# Design review: a minibinder for nitrous-oxide reductase

Target sequence: MTTGATAAWTRRRWLKAALAAAAPAALGLGTYHAAAAPRQVVIKMTVKRFEFSKKVIVVKKGVPVVIEITSLDVPHGFAVPDFHARAEIVMPGKVAQVRFTPDKIGEFQYLCDIFCGEGHEKLEGRLIVRV

Starting binder sequence: GPDNVQDLSDEEMRSYGFLILDEAEEIFRNAEEYYENYPEMFEGLDRDTVLEDIREMRREVREHMRERRRRQQ

Computed backbone of the complex, before any changes:
């Protein structure tokens, strides 16, 4: 099957960014207190020129975040610069993922980092990290 | 962030999370080729609309690349 070409192309372009993958330290987290702390938060959204379907995302410091994003029109990027997180290319009809664990409180930005036409500079959203 | 991203150099665009124009052209070229050859990969999207949008983006990127070359001369 030739459908792997996109994945291989994306994997090769982004392997340099994945060198900081840390081993999971899952020791004991789920055994002593599991009341309201999910192992991760999954946020689903779409992107098109020139908006994300979610303009504000609120997350908690220390809780891993997985963003699942797809394009409704053209290839787009997705990045959260303050947490050094960047998705694979967001292809129309496919779901890309980016993962990060916010380690500081504040208001930050996520954005499309692939030129997508006049209005590209408006393609951003707010990431709010709270306790 | 800057007020007008169209006035930014490729390096400045990279610092705000934008890819440089050469990488964007490659991405859109590969996407056009991919969707031309694998129409079954559209998850309910209109194939002709997606392809036309990708081709338009390639044209816009190429125009920006030509403008960059003119400014550097």
């Amino acid at each position: 099957m030739t459908t792997g070409a996109t994945a291989a192309w994306t994997r090769r372009r982004w392997l340099k960014a994945a060198l900081a993958a840390a081993a999971p330290a899952a020791l004991g987290l789920g055994t002593y207190h599991a009341a309201a702390a999910p192992r991760q938060v999954v946020i689903k959204m779409t992107v098109k020129r020139f908006e994300f379907s979610k303009k504000v995302i609120v997350v908690k410091k220390g809780v891993p975040v997985v963003i699942e994003i797809t394009s409704l029109d053209v290839p787009h990027g997705f990045a959260v610069p303050d947490f050094h997180a960047r998705a694979e290319i967001v292809m129309p009809g496919k779901v890309a993922q980016v993962r990060f664990t916010p380690d500081k409180i504040g208001e930050f930005q996520y954005l499309c980092d692939i030129f997508c036409g006049e209005g590209h500079e408006k393609l951003e959203g707010r990431l709010i990290v709270r306790v | 962030g800057p007020d007008n991203v169209q006035d930014l150099s490729d390096e400045e665009m990279r610092s705000y999370g934008f890819l440089i124009l050469d990488e964007a052209e490659e991405i859109f070229r590969n996407a056009e080729e991919y969707y031309e050859n694998y129409p079954e990969m559209f998850e309910g999207l209109d194939r002709d609309t997606v392809l036309e949008d990708i081709r338009e983006m390639r044209r816009e990127v190429r125009e920006h690349m030509r403008e960059r070359r003119r400014r550097q001369q």

The target is nitrous-oxide reductase from Betaproteobacteria, possibly a single domain of it, and the binder has 73 residues. All structures and binding effects described here are computed, and none has been measured.

The site consists mostly of target loops. V74, P75, I89, M91, P92, I114 and F115 form a hydrophobic surface, accompanied by charged residues such as R49, R86, K94 and D113. In the starting binder, I27, F28, A31 and Y35 of helix 2 cover this surface together with loop residue L45 and with V50, I54, M57, V61 and H64 of helix 3. Binder D53 forms a salt bridge with target R49.

Each step makes two mutations in the baseline, the best design up to that point. Outcomes therefore belong to pairs, and any explanation that singles out one mutation is an inference.

## Step 1: Y16R/E56R

Y16R/E56R comes out behind the starting design in the prediction. Binder Y16 in helix 1 only grazes target L111, as E56 in helix 3 does target R49. The variant cannot be placed reliably, so its contacts are unknown. Swapping an acid for arginine near R49 may introduce repulsion.

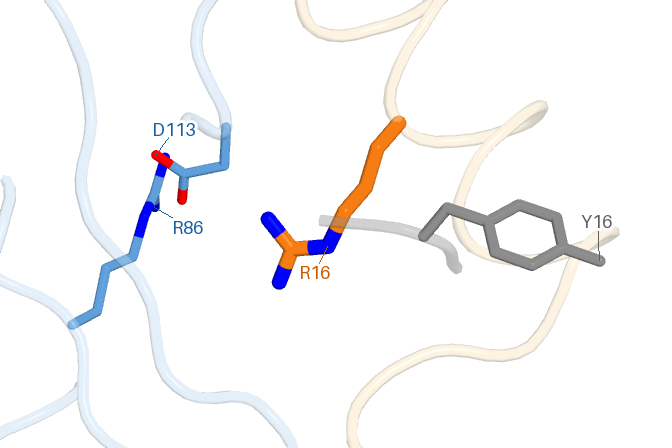
Y16R is laid onto the earlier pose, with the old side chain in gray, the new one in orange and target R86 and D113 in blue. Here and below, any dashes link polar atoms that lie close in one sampled model; only those that persist from model to model count as bonds in the text.

## Step 2: Q6N/I27N

Q6N/I27N is expected to hurt binding. Loop residue Q6 has no stable contact in this baseline, whereas I27 in helix 2 rests against target I89 and I114. The variant's pose is uncertain, but a polar amide is plausibly a poor partner for two isoleucine side chains that offer it no hydrogen bonds.

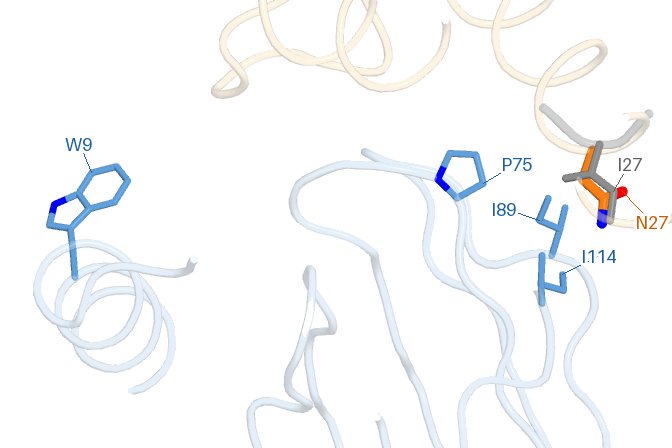
I27N is shown with target W9, P75, I89 and I114.

## Step 3: P2I/F42P

P2I/F42P comes out ahead in the prediction and becomes the baseline. Neither loop position engaged the target consistently before. Now I2 brushes target Q109, and P42 lies against target G93, where the lack of a side chain lets a proline ring approach closely.

The binder also shifts, separating its F28 from target V74, its A31 from P75 and its D53 from R49. Proline may stiffen the loop in a useful shape, though the modest new contacts do not fully explain the gain.

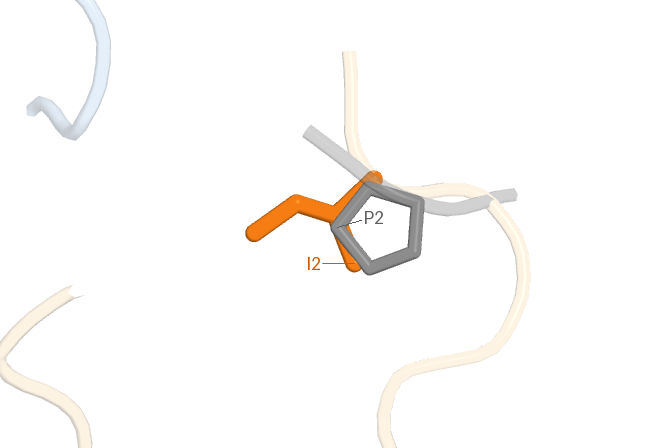
P2I is shown with the old binder laid onto the new pose and no target residue near enough to draw.

## Step 4: F18K/H64Y

With F18K/H64Y, the design falls behind in the prediction. Loop position 18 makes no lasting contact with either side chain. In helix 3, H64 touches target F115 and hydrogen-bonds to target E118. Tyrosine keeps only the F115 contact, in a shifted pose, so the missing bond may account for the decline.

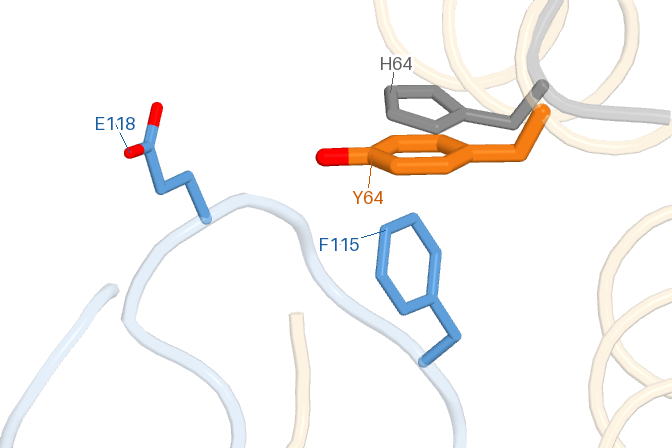
H64Y appears beside target F115 and E118, with the old binder laid onto the new pose.

## Step 5: A31M/L45F

A31M/L45F is expected to hurt binding badly. In the baseline, A31 of helix 2 meets target M91, and loop residue L45 meets target L72 and P92. Both replacements are hydrophobic but larger, which suggests crowding, although there is no dependable pose to confirm it.

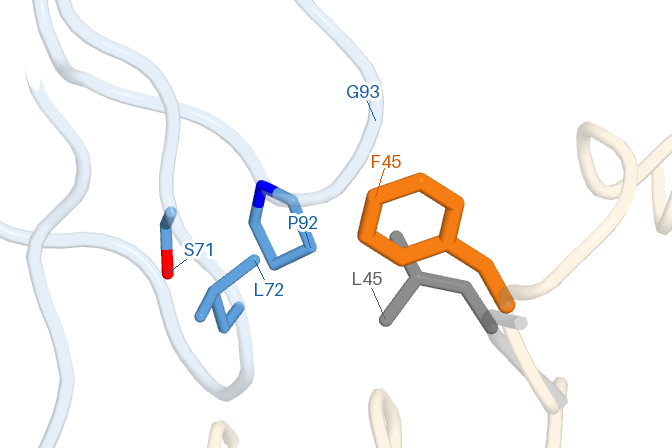
L45F is laid onto the earlier pose near target S71, L72, P92 and G93.

## Step 6: P42D/L45N

The prediction puts P42D/L45N behind the baseline. Both mutations fall in the loop between helices 2 and 3, where P42 contacts target G93 and L45 contacts target L72 and P92. The variant has no well-defined placement. Two small polar residues probably loosen this loop and cover the nonpolar patch less well.

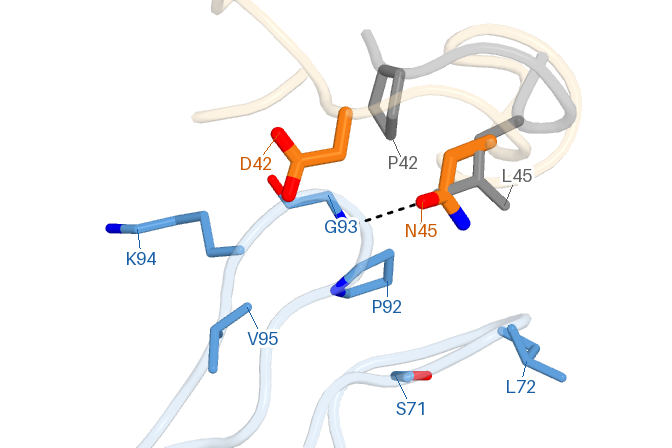
L45N and P42D are shown with target L72, P92, G93, K94 and their neighbors.

## Step 7: A24P/Y34M

A24P/Y34M trails the baseline in the prediction. Both positions lie in helix 2, with A24 skimming target I114 and F115, and Y34 leaning on target K94 and hydrogen-bonding to it. The new contacts are unresolved. Proline may distort the helix, and methionine lacks tyrosine's hydroxyl, so either could be responsible.

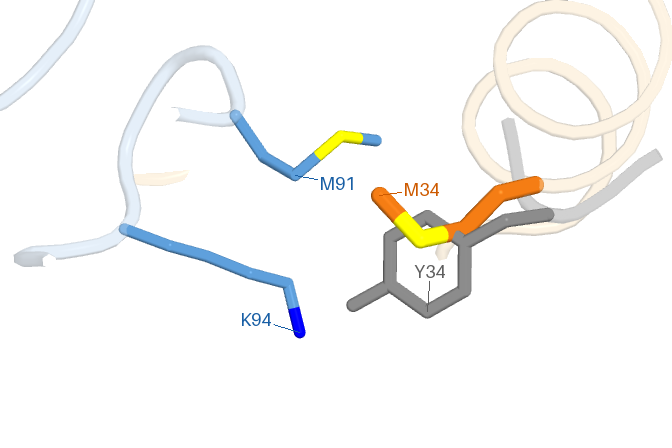
Y34M is shown beside target M91 and K94.

## Step 8: I27M/M57P

I27M/M57P comes out far behind in the prediction. Binder I27 contacts target I89 and I114, while M57 reaches from helix 3 to target R49, V74, C116 and G117. No trustworthy pose emerges for the variant. Proline is the likelier cause, since it removes that long side chain and interrupts the helix's backbone hydrogen bonds, but I27M may contribute.

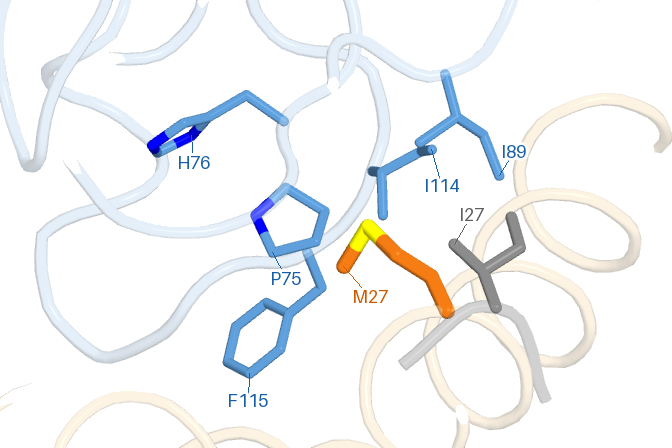
I27M is shown among target P75, H76, I89, I114 and F115.

## Step 9: L19P/V61L

L19P/V61L is expected to help binding greatly, and both mutations enter the baseline. Loop residue L19 had no regular partner, but P19 settles against target D113 and I114. In helix 3, L61 keeps valine's contact with target F115 using a longer side chain.

The pose shifts and the binder's N-terminal stretch gains contacts: I2 forms a backbone hydrogen bond to target Q109 and touches L111, and V5 reaches target H120. Binder D53 loses contact with target V74. Proline may hold the loop in a shape that fits the target, while leucine may fill the space beside F115 better.

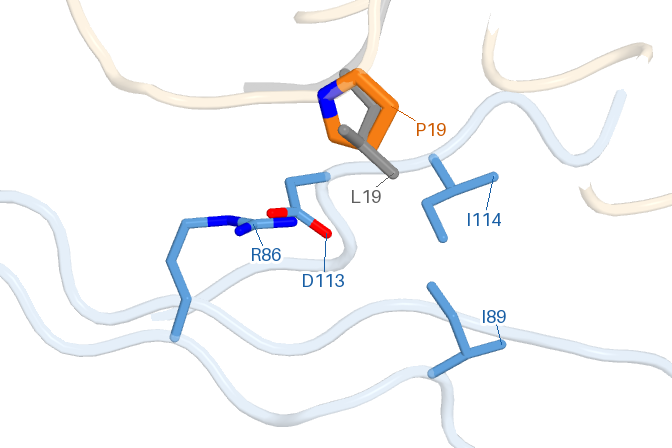
L19P is shown with target R86, I89, D113 and I114.

## Step 10: Y35I/E60T

Y35I/E60T lands far behind the new baseline in the prediction. In helix 2, Y35 covers target M91 and P92 and hydrogen-bonds to the P92 backbone, whereas isoleucine retains only M91. In helix 3, E60 forms a salt bridge with target R49 that neutral threonine cannot replace.

Binder Y34 picks up target M91, but V5, P19 and L21 lose target H120, I114 and F115, respectively. Removing two polar anchors seems to loosen the wider interface.

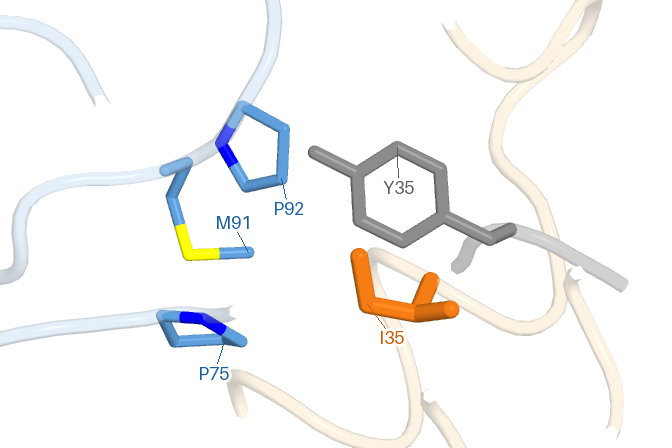
Y35I is shown with target P75, M91 and P92.

## Step 11: F18L/I54L

A large loss of binding is expected from F18L/I54L. Loop residue F18, disengaged in step 4, spreads across target A79, R86, L111 and D113 in this baseline. Leucine manages only a glancing contact with D113. In helix 3, position 54 touches target P75 with either side chain.

Binder I27 gains target I114, but Y34 loses its hydrogen bond to target K94, and V50 and M57 part from target P92 and F115. Loss of the broad aromatic ring is the most apparent explanation.

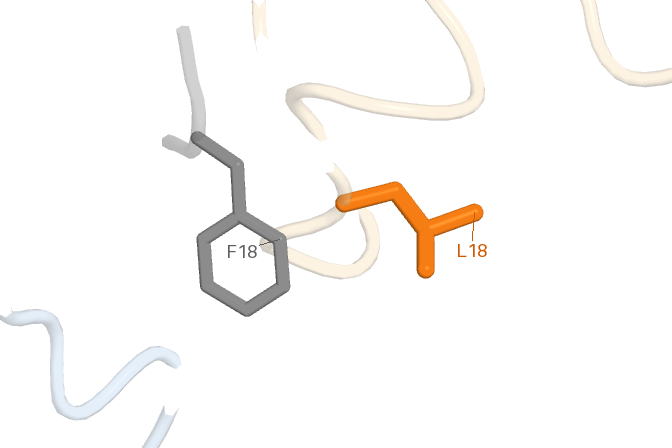
F18L is shown with the old binder laid onto the new pose, where no target residue lies within drawing range.

## Step 12: I27Q/I54L

I27Q/I54L comes out far behind in the prediction. Baseline I27 sits against target I89 and I54 against target P75, and the variant cannot be positioned with confidence. As in step 2, an amide at position 27 probably suits the hydrophobic surface poorly. I54L is also common to this large loss and the last, so its altered branching may matter.

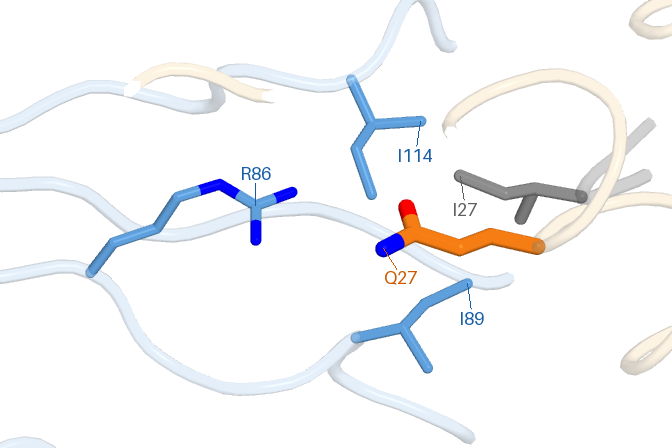
I27Q is shown near target R86, I89 and I114.

## Step 13: Y35M/E43H

Y35M/E43H is expected to hurt binding severely. Methionine at position 35 still touches target P92 but gives up M91 and the hydrogen bond to the P92 backbone. Binder L45 also loses P92. Loop position 43 has no persistent contact before or after, which points to tyrosine's combination of ring and hydroxyl, in agreement with step 10.

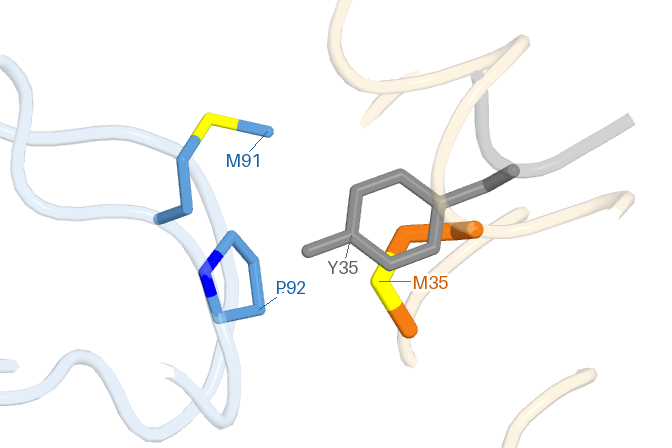
Y35M is shown beside target M91 and P92.

## Step 14: P19Y/E60K

The prediction places P19Y/E60K far behind the baseline. Binder P19 fits against target D113 and I114, and E60 pairs with target R49. The variant's placement is unclear. Tyrosine removes proline's backbone constraint and adds bulk, while lysine brings a like charge toward R49, so both changes are plausible causes.

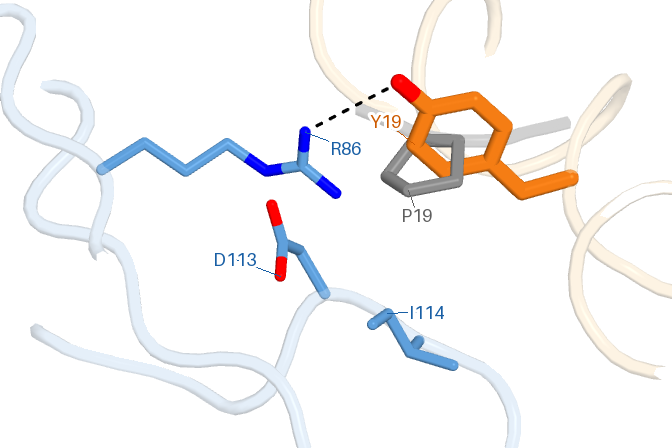
P19Y is shown with target R86, D113 and I114.

## Step 15: Q6Y/A24N

Q6Y/A24N comes out behind in the prediction. In this baseline, loop residue Q6 lies against target F115 and H120 and hydrogen-bonds to the backbones of C116 and G117. Tyrosine keeps most of this and adds packing against G117, but loses the C116 bond. In helix 2, A24 only grazes target I114, whereas N24 contacts I114 and F115 and bonds to the F115 backbone.

Elsewhere, binder F18 gains target P81 and I27 gains I114, while L21 loses F115, F28 loses I114 and Y34 loses its bond to K94. These mixed changes leave the cause unclear.

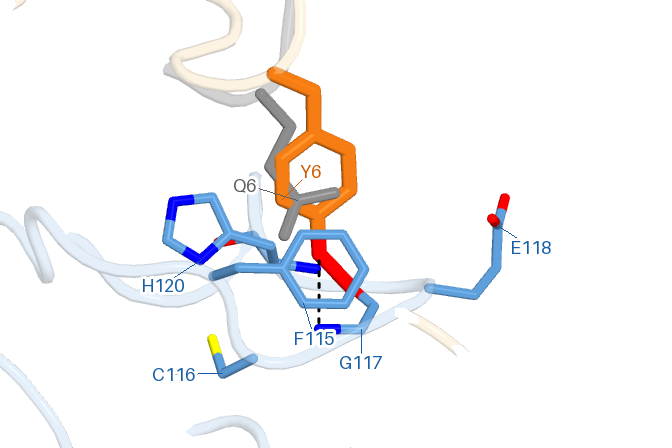
Q6Y is shown with target F115, C116, G117, E118 and H120.

## Step 16: Q6F/Y34F

Q6F/Y34F is expected to hurt binding. F6 touches target I114, F115 and H120 but makes neither of glutamine's hydrogen bonds. Likewise, F34 stays against target K94 without bonding to it. The salt bridge to target R49 passes from binder E60 to D53, and binder V50 and M57 lose target P92 and V74. Nonpolar contact apparently does not compensate for the missing hydrogen bonds.

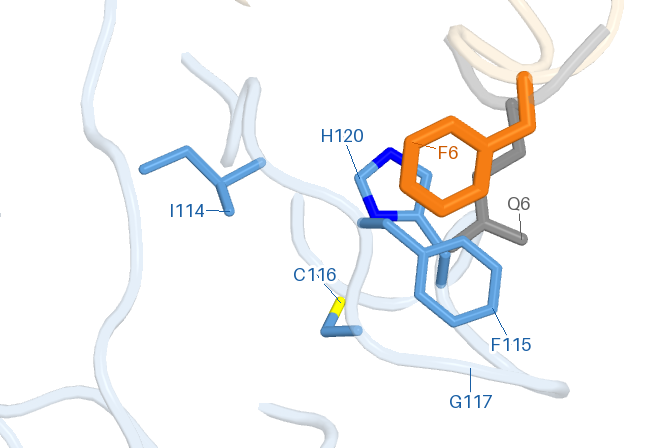
Q6F is shown with target I114, F115, C116, G117 and H120.

## Step 17: F18L/L45M

With F18L/L45M, the design drops far behind in the prediction. Of phenylalanine's target partners, L18 retains only D113. In the other binder loop, M45 keeps target P92 but loses L72.

Nearby binder residues also let go: G17 loses its backbone hydrogen bond to target R86, P19 loses I114 and L21 loses F115. Binder I27 and D53 do gain target I114 and V74. Together with step 11, this suggests that the F18 ring helps seat the binder.

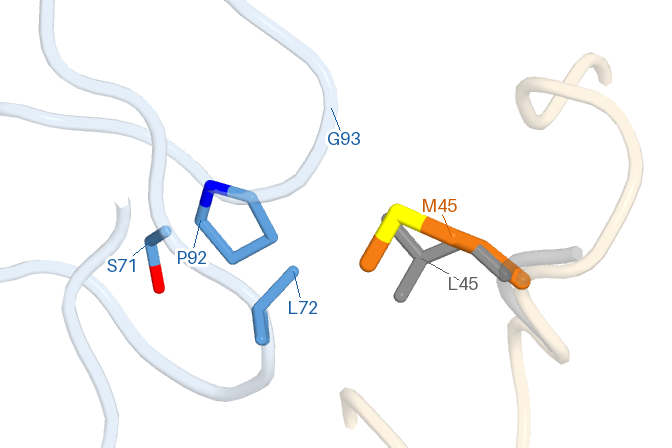
L45M is shown with target S71, L72, P92 and G93.

## Step 18: A24N/D53G

A24N/D53G comes out ahead in the prediction and is carried forward. N24 turns alanine's faint contact with target I114 into a fuller one and again hydrogen-bonds to the F115 backbone. In helix 3, D53 only skirts target R49, D73 and V74, and glycine keeps a light touch on V74.

Binder V5 gains target D113, F18 trades A79 for P81, P19 trades D113 for R86, and L21 loses F115. The new hydrogen bond may help, as may removing an acid near target D73. Because A24N also appears in the losing pair of step 15, it does not guarantee a gain.

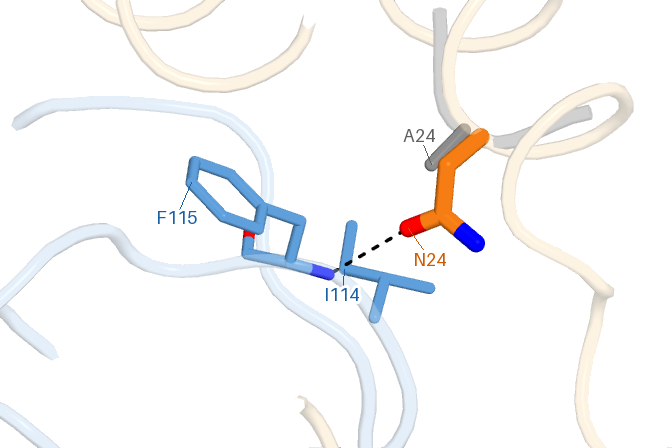
A24N is shown beside target I114 and F115.

## The resulting design

The best design overall is that of step 18. It carries P2I/L19P/A24N/F42P/D53G/V61L and comes out far ahead of the start in the prediction, with a confidently modelled interface.

Final binder sequence: GIDNVQDLSDEEMRSYGFPILDENEEIFRNAEEYYENYPEMPEGLDRDTVLEGIREMRRELREHMRERRRRQQ

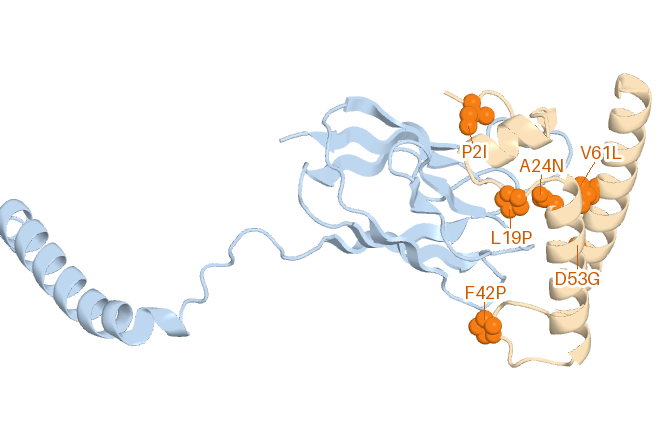
The whole final complex shows the target in pale blue and the binder in pale orange, with side chains that differ from the start as orange spheres.

## What this target wants from a binder

The predictions favor close hydrophobic coverage of the target's loops. Binder I27 and F28 cover target P75, I89, I114 and F115, while I54, M57 and L61 meet V74, P75 and F115. Binder A31, L45 and V50 enclose target M91 and P92. Every pair that replaces I27 or L45 falls behind, even with another hydrophobic residue, so shape appears to matter as well as polarity.

Two aromatic residues look especially valuable: F18 against target P81, L111 and D113, and Y35 against M91 and P92, with a hydrogen bond to the P92 backbone. The favored polar anchors are amides at binder positions 6 and 24, which bond to the target backbone from F115 to G117, and an acid at position 60 facing target R49. Proline features in improved designs at loop positions 19 and 42, and I2 extends the interface to target Q109 and L111.

With the caution that every mutation comes paired, the predictions argue against proline within the helices, polar residues at 27 or 45, extra bulk at 31 and 45, aromatics at 6, loss of the rings at 18 or 35, and positive charge near target R49.